Side-chain choices in a minibinder against a hemerythrin-like domain-containing protein

A lone tryptophan sits in a loop near the N terminus of the target, a hemerythrin-like domain-containing protein. Beside it runs a helical surface of mixed nonpolar and charged residues, against which a 71-residue minibinder lays its first two helices.

Target sequence: MKTILDFEQWPLDLLIDYALKIHHRSIREDGPEILDLLQRVAQVHKDDVPDLQKVADHFRNSLADLDMHLQKEENILFPFCLEMYEAYREGEQAPSFHCGSVQGPISVMMAEHADETERHQRIAQLTNDYTTPEDADEDYREAMRLLKDFRLRLEEHTRVENEVIFPMAMQVEMACR

Starting binder sequence: MDDMVEDGVEVVRFARDLPPEIINNVILLVARGMRENGASRDEAREFADVLLEDFKGLPEAVPILKEFRNQ

Folding the sequences together gives this model.
């Protein structure tokens, strides 16, 4: 069987549904739990690994920024993309975005993605690529594992939106003019 | 709880009117996404069992779901 593992074959409404149910859900559910563990680990290790408090502070700021970012996509951009896609499917004139085009808001979302990519690169630097001493306690090991996993999930979220969803939304908008 | 399985199943069900080749791709990518986002082995089996019932009339999806179920 020939298996095609490529989101680019999916229609825009399915892509958005996947991003909401798989990526946005994961970020919202797992982020706070990771932060709570990370803050406890930073306190336990404040004398021997003081950089962990800086990591916790960066991660807290990441979650606050991601909450606002996801709300913009969930409440503004994606609903408009779905309305536009429906008009496209029916051969109707697309509704007008408030700023004239989805390109502006998409550019803002992509810039916010780049800011988060840079922040998580900084977190990786501060943790020496999520390493722990050989004799580290279980909570410290788990915090680094979860933090690394969170970054990987965030990178995939960013890739699907930047490389598949956003270009497709702009193509649909152009087709509906 | 059971919400990751429900969400994954709902994405695949959203796609059910698409061509079979696309549906098979959707099943694979949703399954991968669930694993990457923390699905347990029990959740993977439940996802597969629900979709095997939904897609029993689509022979190309059956091997894909069985392989995922057995991971």
């Amino acid at each position: 069987m020939k298996t095609i593992l490529d989101f680019e074959q999916w229609p825009l409404d399915l892509l958005i549904d996947y991003a909401l149910k798989i990526h946005h859900r994961s970020i919202r559910e797992d982020g706070p739990e990771i932060l709570d563990l990370l803050q406890r680990v930073a306190q336990v290790h404040k004398d021997d690994v003081p950089d962990l408090q800086k990591v916790a502070d960066h991660f807290r700021n990441s979650l606050a920024d991601l909450d606002m970012h996801l709300q913009k996509e969930e409440n503004i951009l994606f609903p408009f993309c779905l309305e536009m896609y429906e008009a496209y499917r029916e051969g109707e004139q697309a509704p007008s975005f408030h700023c004239g085009s989805v390109q502006g808001p998409i550019s803002v979302m992509m810039a916010e993605h780049a800011d988060e990519t840079e922040r998580h690169q900084r977190i990786a630097q501060l943790t020496n690529d999520y390493t722990t001493p050989e004799d580290a306690d279980e909570d410290y090991r788990e915090a680094m594992r979860l933090l690394k996993d969170f970054r990987l999930r965030l990178e995939e979220h960013t890739r699907v939106e930047n490389e598949v969803i956003f270009p497709m939304a702009m193509q649909v908008e152009m087709a509906c003019r | 709880m059971d919400d990751m399985v429900e969400d994954g199943v709902e994405v695949v069900r959203f796609a059910r009117d698409l061509p079979p080749e696309i549906i098979n791709n959707v099943i694979l990518l949703v399954a991968r996404g669930m694993r990457e986002n923390g699905a347990s082995r029990d959740e993977a089996r439940e996802f597969a069992d629900v979709l095997l019932e939904d897609f029993k009339g689509l022979p190309e999806a059956v091997p894909i779901l069985k392989e995922f179920r057995n991971q």

All structures and effects here are computed, not measured, and come from comparing predicted interfaces. Each design is made from the template, the best binder so far, and is judged against it.

The first design changes L to A at position 29, in helix 2, where the leucine rests against target L5, F7 and W10. The mutation is predicted to be severely deleterious. No reliable binding pose emerges, possibly because the shorter side chain buries less of this nonpolar patch and nothing compensates.

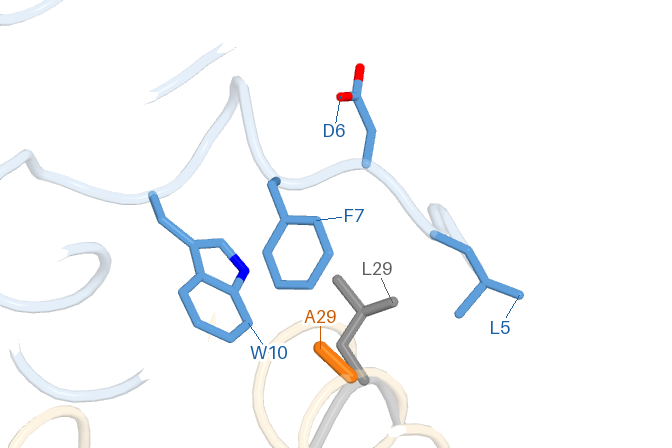
L to A at position 29, laid onto the template's pose near target L5, F7 and W10, with the old side chain gray, the new one orange and target residues blue. These views use one predicted model apiece and draw its polar contacts as dashes; some don't hold up in repeat predictions, and the text doesn't count them.

Next comes N to Q at position 25, also in helix 2. The asparagine hydrogen-bonds to target W10 and the backbone of target I4. Predicted affinity is far lower, and the binder cannot be placed with confidence. Glutamine keeps the amide, so its extra length is the likely difficulty.

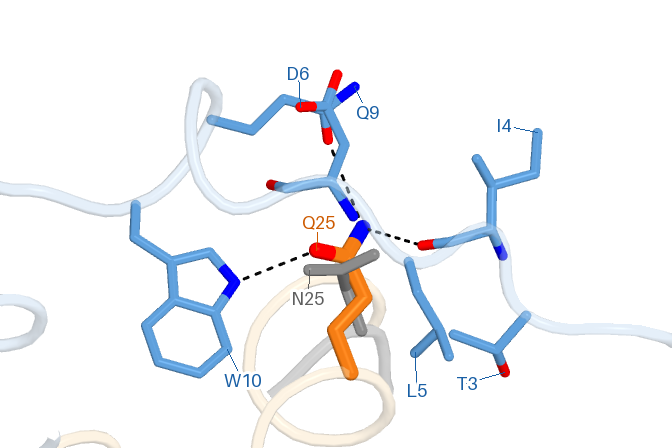
N to Q at position 25, beside target I4, L5, D6 and W10.

L to A at position 29 is now paired with N to R at position 37. The leucine touches target L5, F7 and W10, while the asparagine, further along helix 2, contacts target I22 and R153 and hydrogen-bonds to S26. This design ranks better and becomes the template. Binder R37 forms salt bridges with target E29 and D30, and A29 meets target L5, W10 and Y18. Since the alanine alone fares badly, the arginine appears to compensate, probably through its charge pairing.

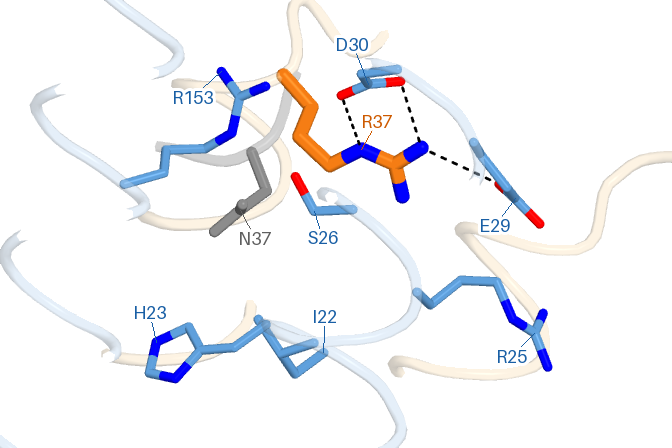
N to R at position 37, among target S26, E29, D30 and R153.

The following mutation is G to Q at position 33, a helix 2 site with no persistent target contact. It is predicted to be beneficial and is carried forward. The glutamine reaches target I22 and hydrogen-bonds to E156, plausibly filling space that glycine leaves empty. It may also steady the helix.

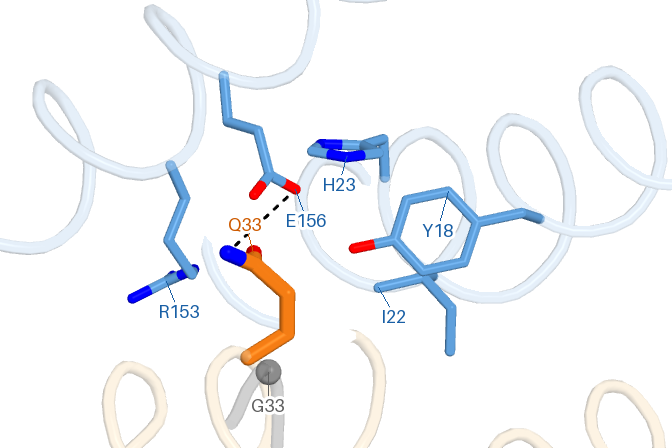
G to Q at position 33, with target I22, H23, R153 and E156.

In helix 1, D to R at position 7 replaces an aspartate that forms a salt bridge with target R25 but lies near target E29. The design ranks much worse and yields no trustworthy pose. A positive side chain facing R25 probably turns attraction into repulsion.

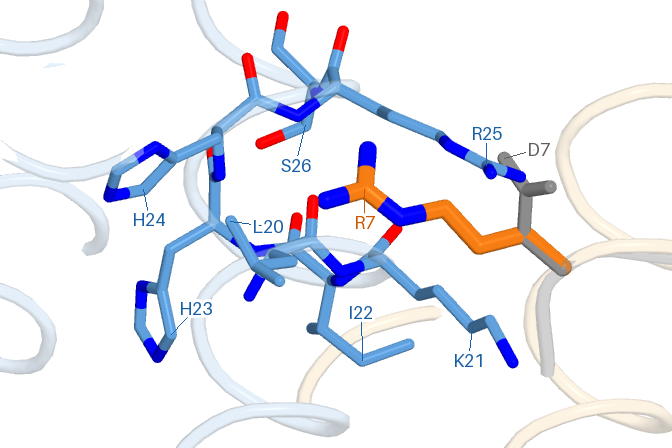
D to R at position 7, overlaid on the template's pose beside target K21 and R25.

Another design combines D to V at position 7 with Q to L at position 33. The aspartate pairs with target R25, and the glutamine contacts target I22 and E156. Together the mutations are predicted to be highly damaging. Binder V7 lies against target K21 and R25, and L33 against target I22 and R153, but the salt bridge and hydrogen bond are gone, as is the bridge from binder E10 to target K21. Nonpolar contact seems a poor substitute, though neither mutation can be blamed alone.

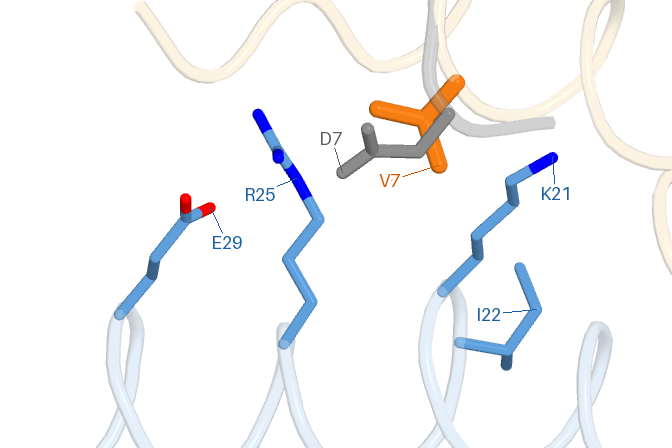
D to V at position 7, near target K21, I22, R25 and E29.

E to L at position 10 is then tested with N to L at position 25. The helix 1 glutamate forms salt bridges with target K21 and R25; the asparagine hydrogen-bonds to target W10 and the backbone of I4 and D6. Predicted affinity falls sharply, and the model settles on no dependable arrangement. Lost charge pairing, a poor fit of leucine against the loop, or both could be responsible.

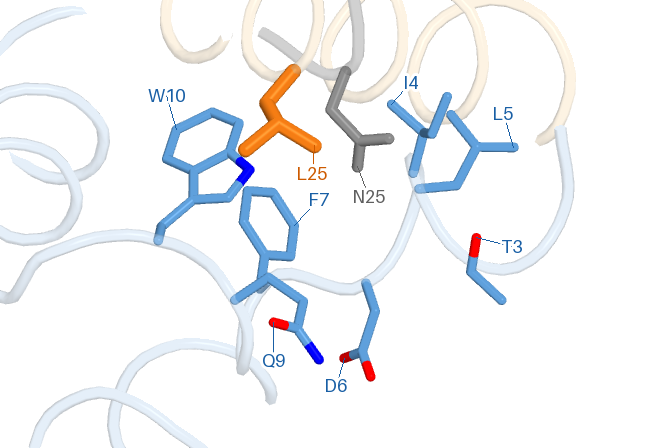
N to L at position 25, alongside target I4, D6 and W10.

A to S at position 29 adds a hydroxyl to a side chain surrounded by target L5, F7, W10 and Y18. The predicted effect is strongly deleterious. The binder adopts a different pose in which the serine has no lasting target contact, suggesting that a polar group is costly to bury in this patch.

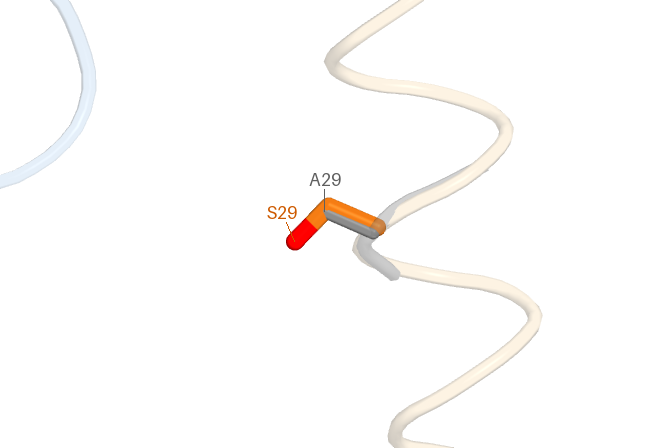
A to S at position 29, with the old binder laid onto the new pose and no target residue near enough to draw.

R to N at position 37 restores the starting residue where arginine touches target S26 and R153 and pairs with E29 and D30. This design ranks far below the template, with no convincing pose. The single mutation supports the inference that those salt bridges help anchor the binder, at least when position 29 is alanine.

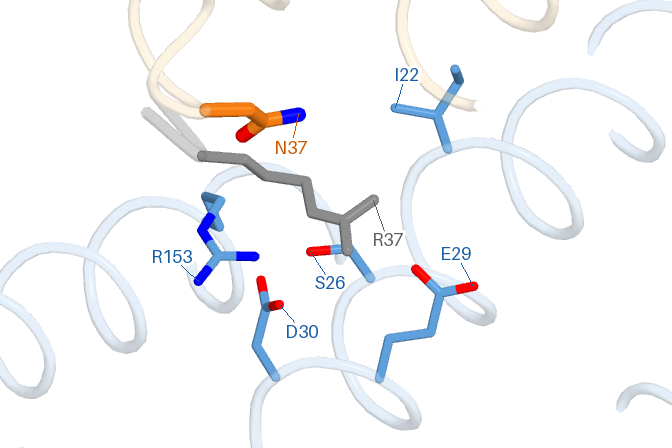
R to N at position 37, with target S26, E29, D30 and R153.

The next pair is E to R at position 6, in helix 1, and E to L at position 36, in helix 2. Binder E6 has no stable target contact, while E36 leans on target R153. Predicted affinity is higher, and both mutations enter the template. Binder R6 still has no steady partner, but L36 touches target L152 as well as R153. Added nonpolar packing is a plausible cause, although the two effects are not separated.

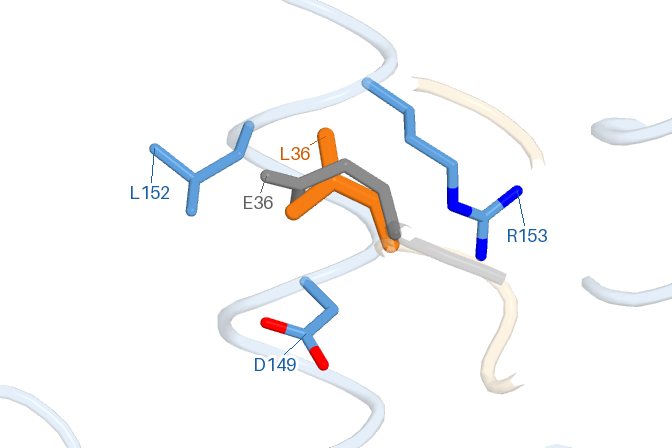
E to L at position 36, beside target D149, L152 and R153.

N to L at position 25 returns, now with V to H at position 26. The asparagine bonds to the target's N-terminal loop, and the valine sits against target W10 and L14. The combination is predicted to be very damaging and leaves the pose uncertain. Leucine may crowd the loop, or the larger, more polar histidine may disturb the neighboring nonpolar contact.

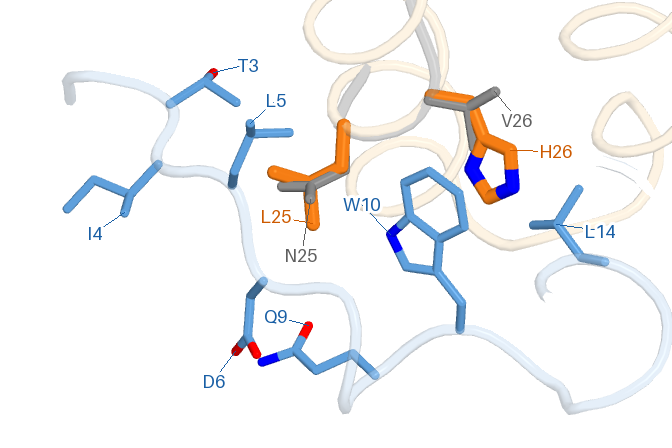
N to L at position 25 and V to H at position 26, superimposed on the template's pose near target I4, D6, W10 and L14.

In helix 4, P to E at position 63 alters a residue with no regular target contact. The mutation is predicted to be advantageous and is retained. The glutamate makes no steady contact either, so its own contacts do not explain the gain. Elsewhere, binder N24 now touches target T3 and binder E60 hydrogen-bonds to it, while binder L28 leaves target L5. Removing proline may let helix 4 settle differently.

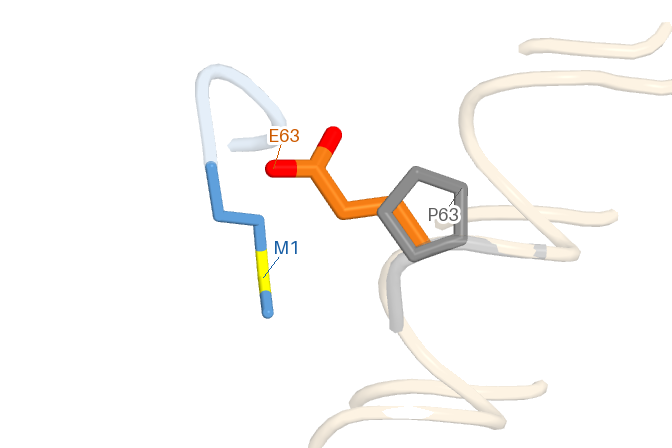
P to E at position 63, with target M1.

D to N at position 3 is joined by I to Q at position 22. The helix 1 aspartate lies near the similarly charged target E29, and the helix 2 isoleucine grazes target Q9, W10, P11 and L14. The pair is predicted to be neutral, so the template stands. Binder N3 hydrogen-bonds to target E29 and Q22 only brushes target Q9, while binder N24, N25 and V26 lose some packing. Gains and losses may cancel.

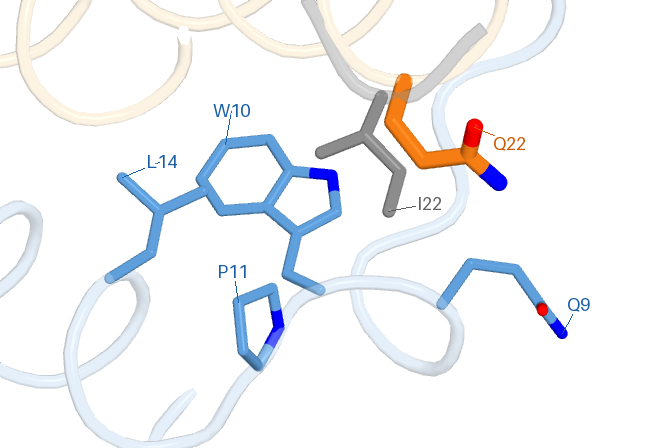
I to Q at position 22, near target Q9, W10, P11 and L14.

E to W at position 10 accompanies V to M at position 30. The glutamate pairs with target K21, and the helix 2 valine contacts target Y18 and I22. This design ranks worse. Both larger residues keep those neighbors, but the salt bridge disappears and binder Q33 loses touch with target H23. Either the missing charge or the added bulk could account for the decline.

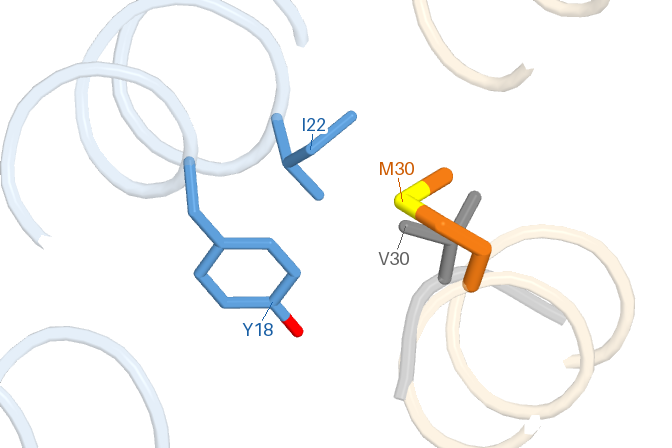
V to M at position 30, beside target Y18 and I22.

F to S at position 14 is made with N to A at position 25. The helix 1 phenylalanine covers target D13, L14 and D17; the asparagine contacts target L5 and W10 and bonds to the backbone of I4 and D6. The mutations are predicted to be tolerated, with little change in rank, and are not kept. Binder S14 skims target L14 and D17, while binder A25 and I22 rest on target W10. The backbone bonds thus seem dispensable in this setting, and size may be the stricter requirement at position 25.

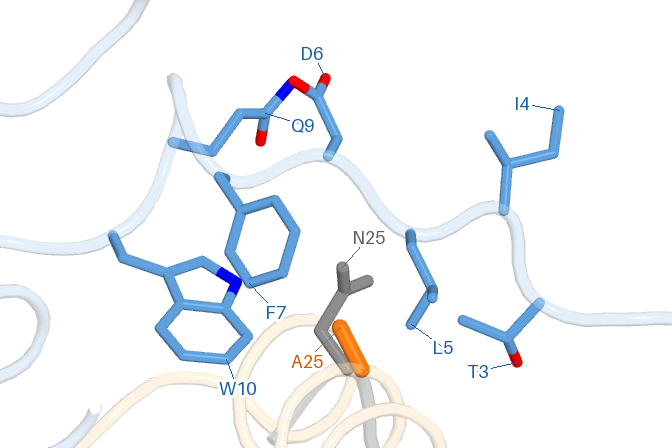
N to A at position 25, with target I4, L5, D6 and W10.

The best design overall is the template completed by P to E at position 63. It carries R6, A29, Q33, L36, R37 and E63, ranks far better than the start, and has a confidently predicted interface.

Final binder sequence: MDDMVRDGVEVVRFARDLPPEIINNVILAVARQMRLRGASRDEAREFADVLLEDFKGLPEAVEILKEFRNQ

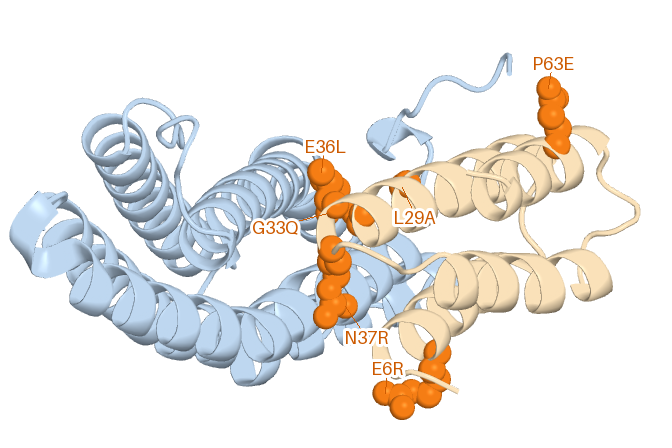
The final complex, with the target pale blue, the binder pale orange and side chains that differ from the start as orange spheres.

For this target, the predictions favor nonpolar packing flanked by complementary charges. Binder V26, A29 and V30 cover the patch around target W10 and Y18, with the alanine succeeding only alongside an arginine at position 37 that reaches target E29 and D30. Glutamine at position 33 suits target E156, and acidic residues at position 7 and probably 10 suit target R25 and K21. Position 25 appears to need a compact side chain, such as asparagine or alanine. Leucine at 36, tested only with arginine at 6, is also favored, as is glutamate over proline at 63. The predictions argue against a positive charge at 7, a hydroxyl at 29, longer side chains at 25, and trading the charge pairs for nonpolar bulk.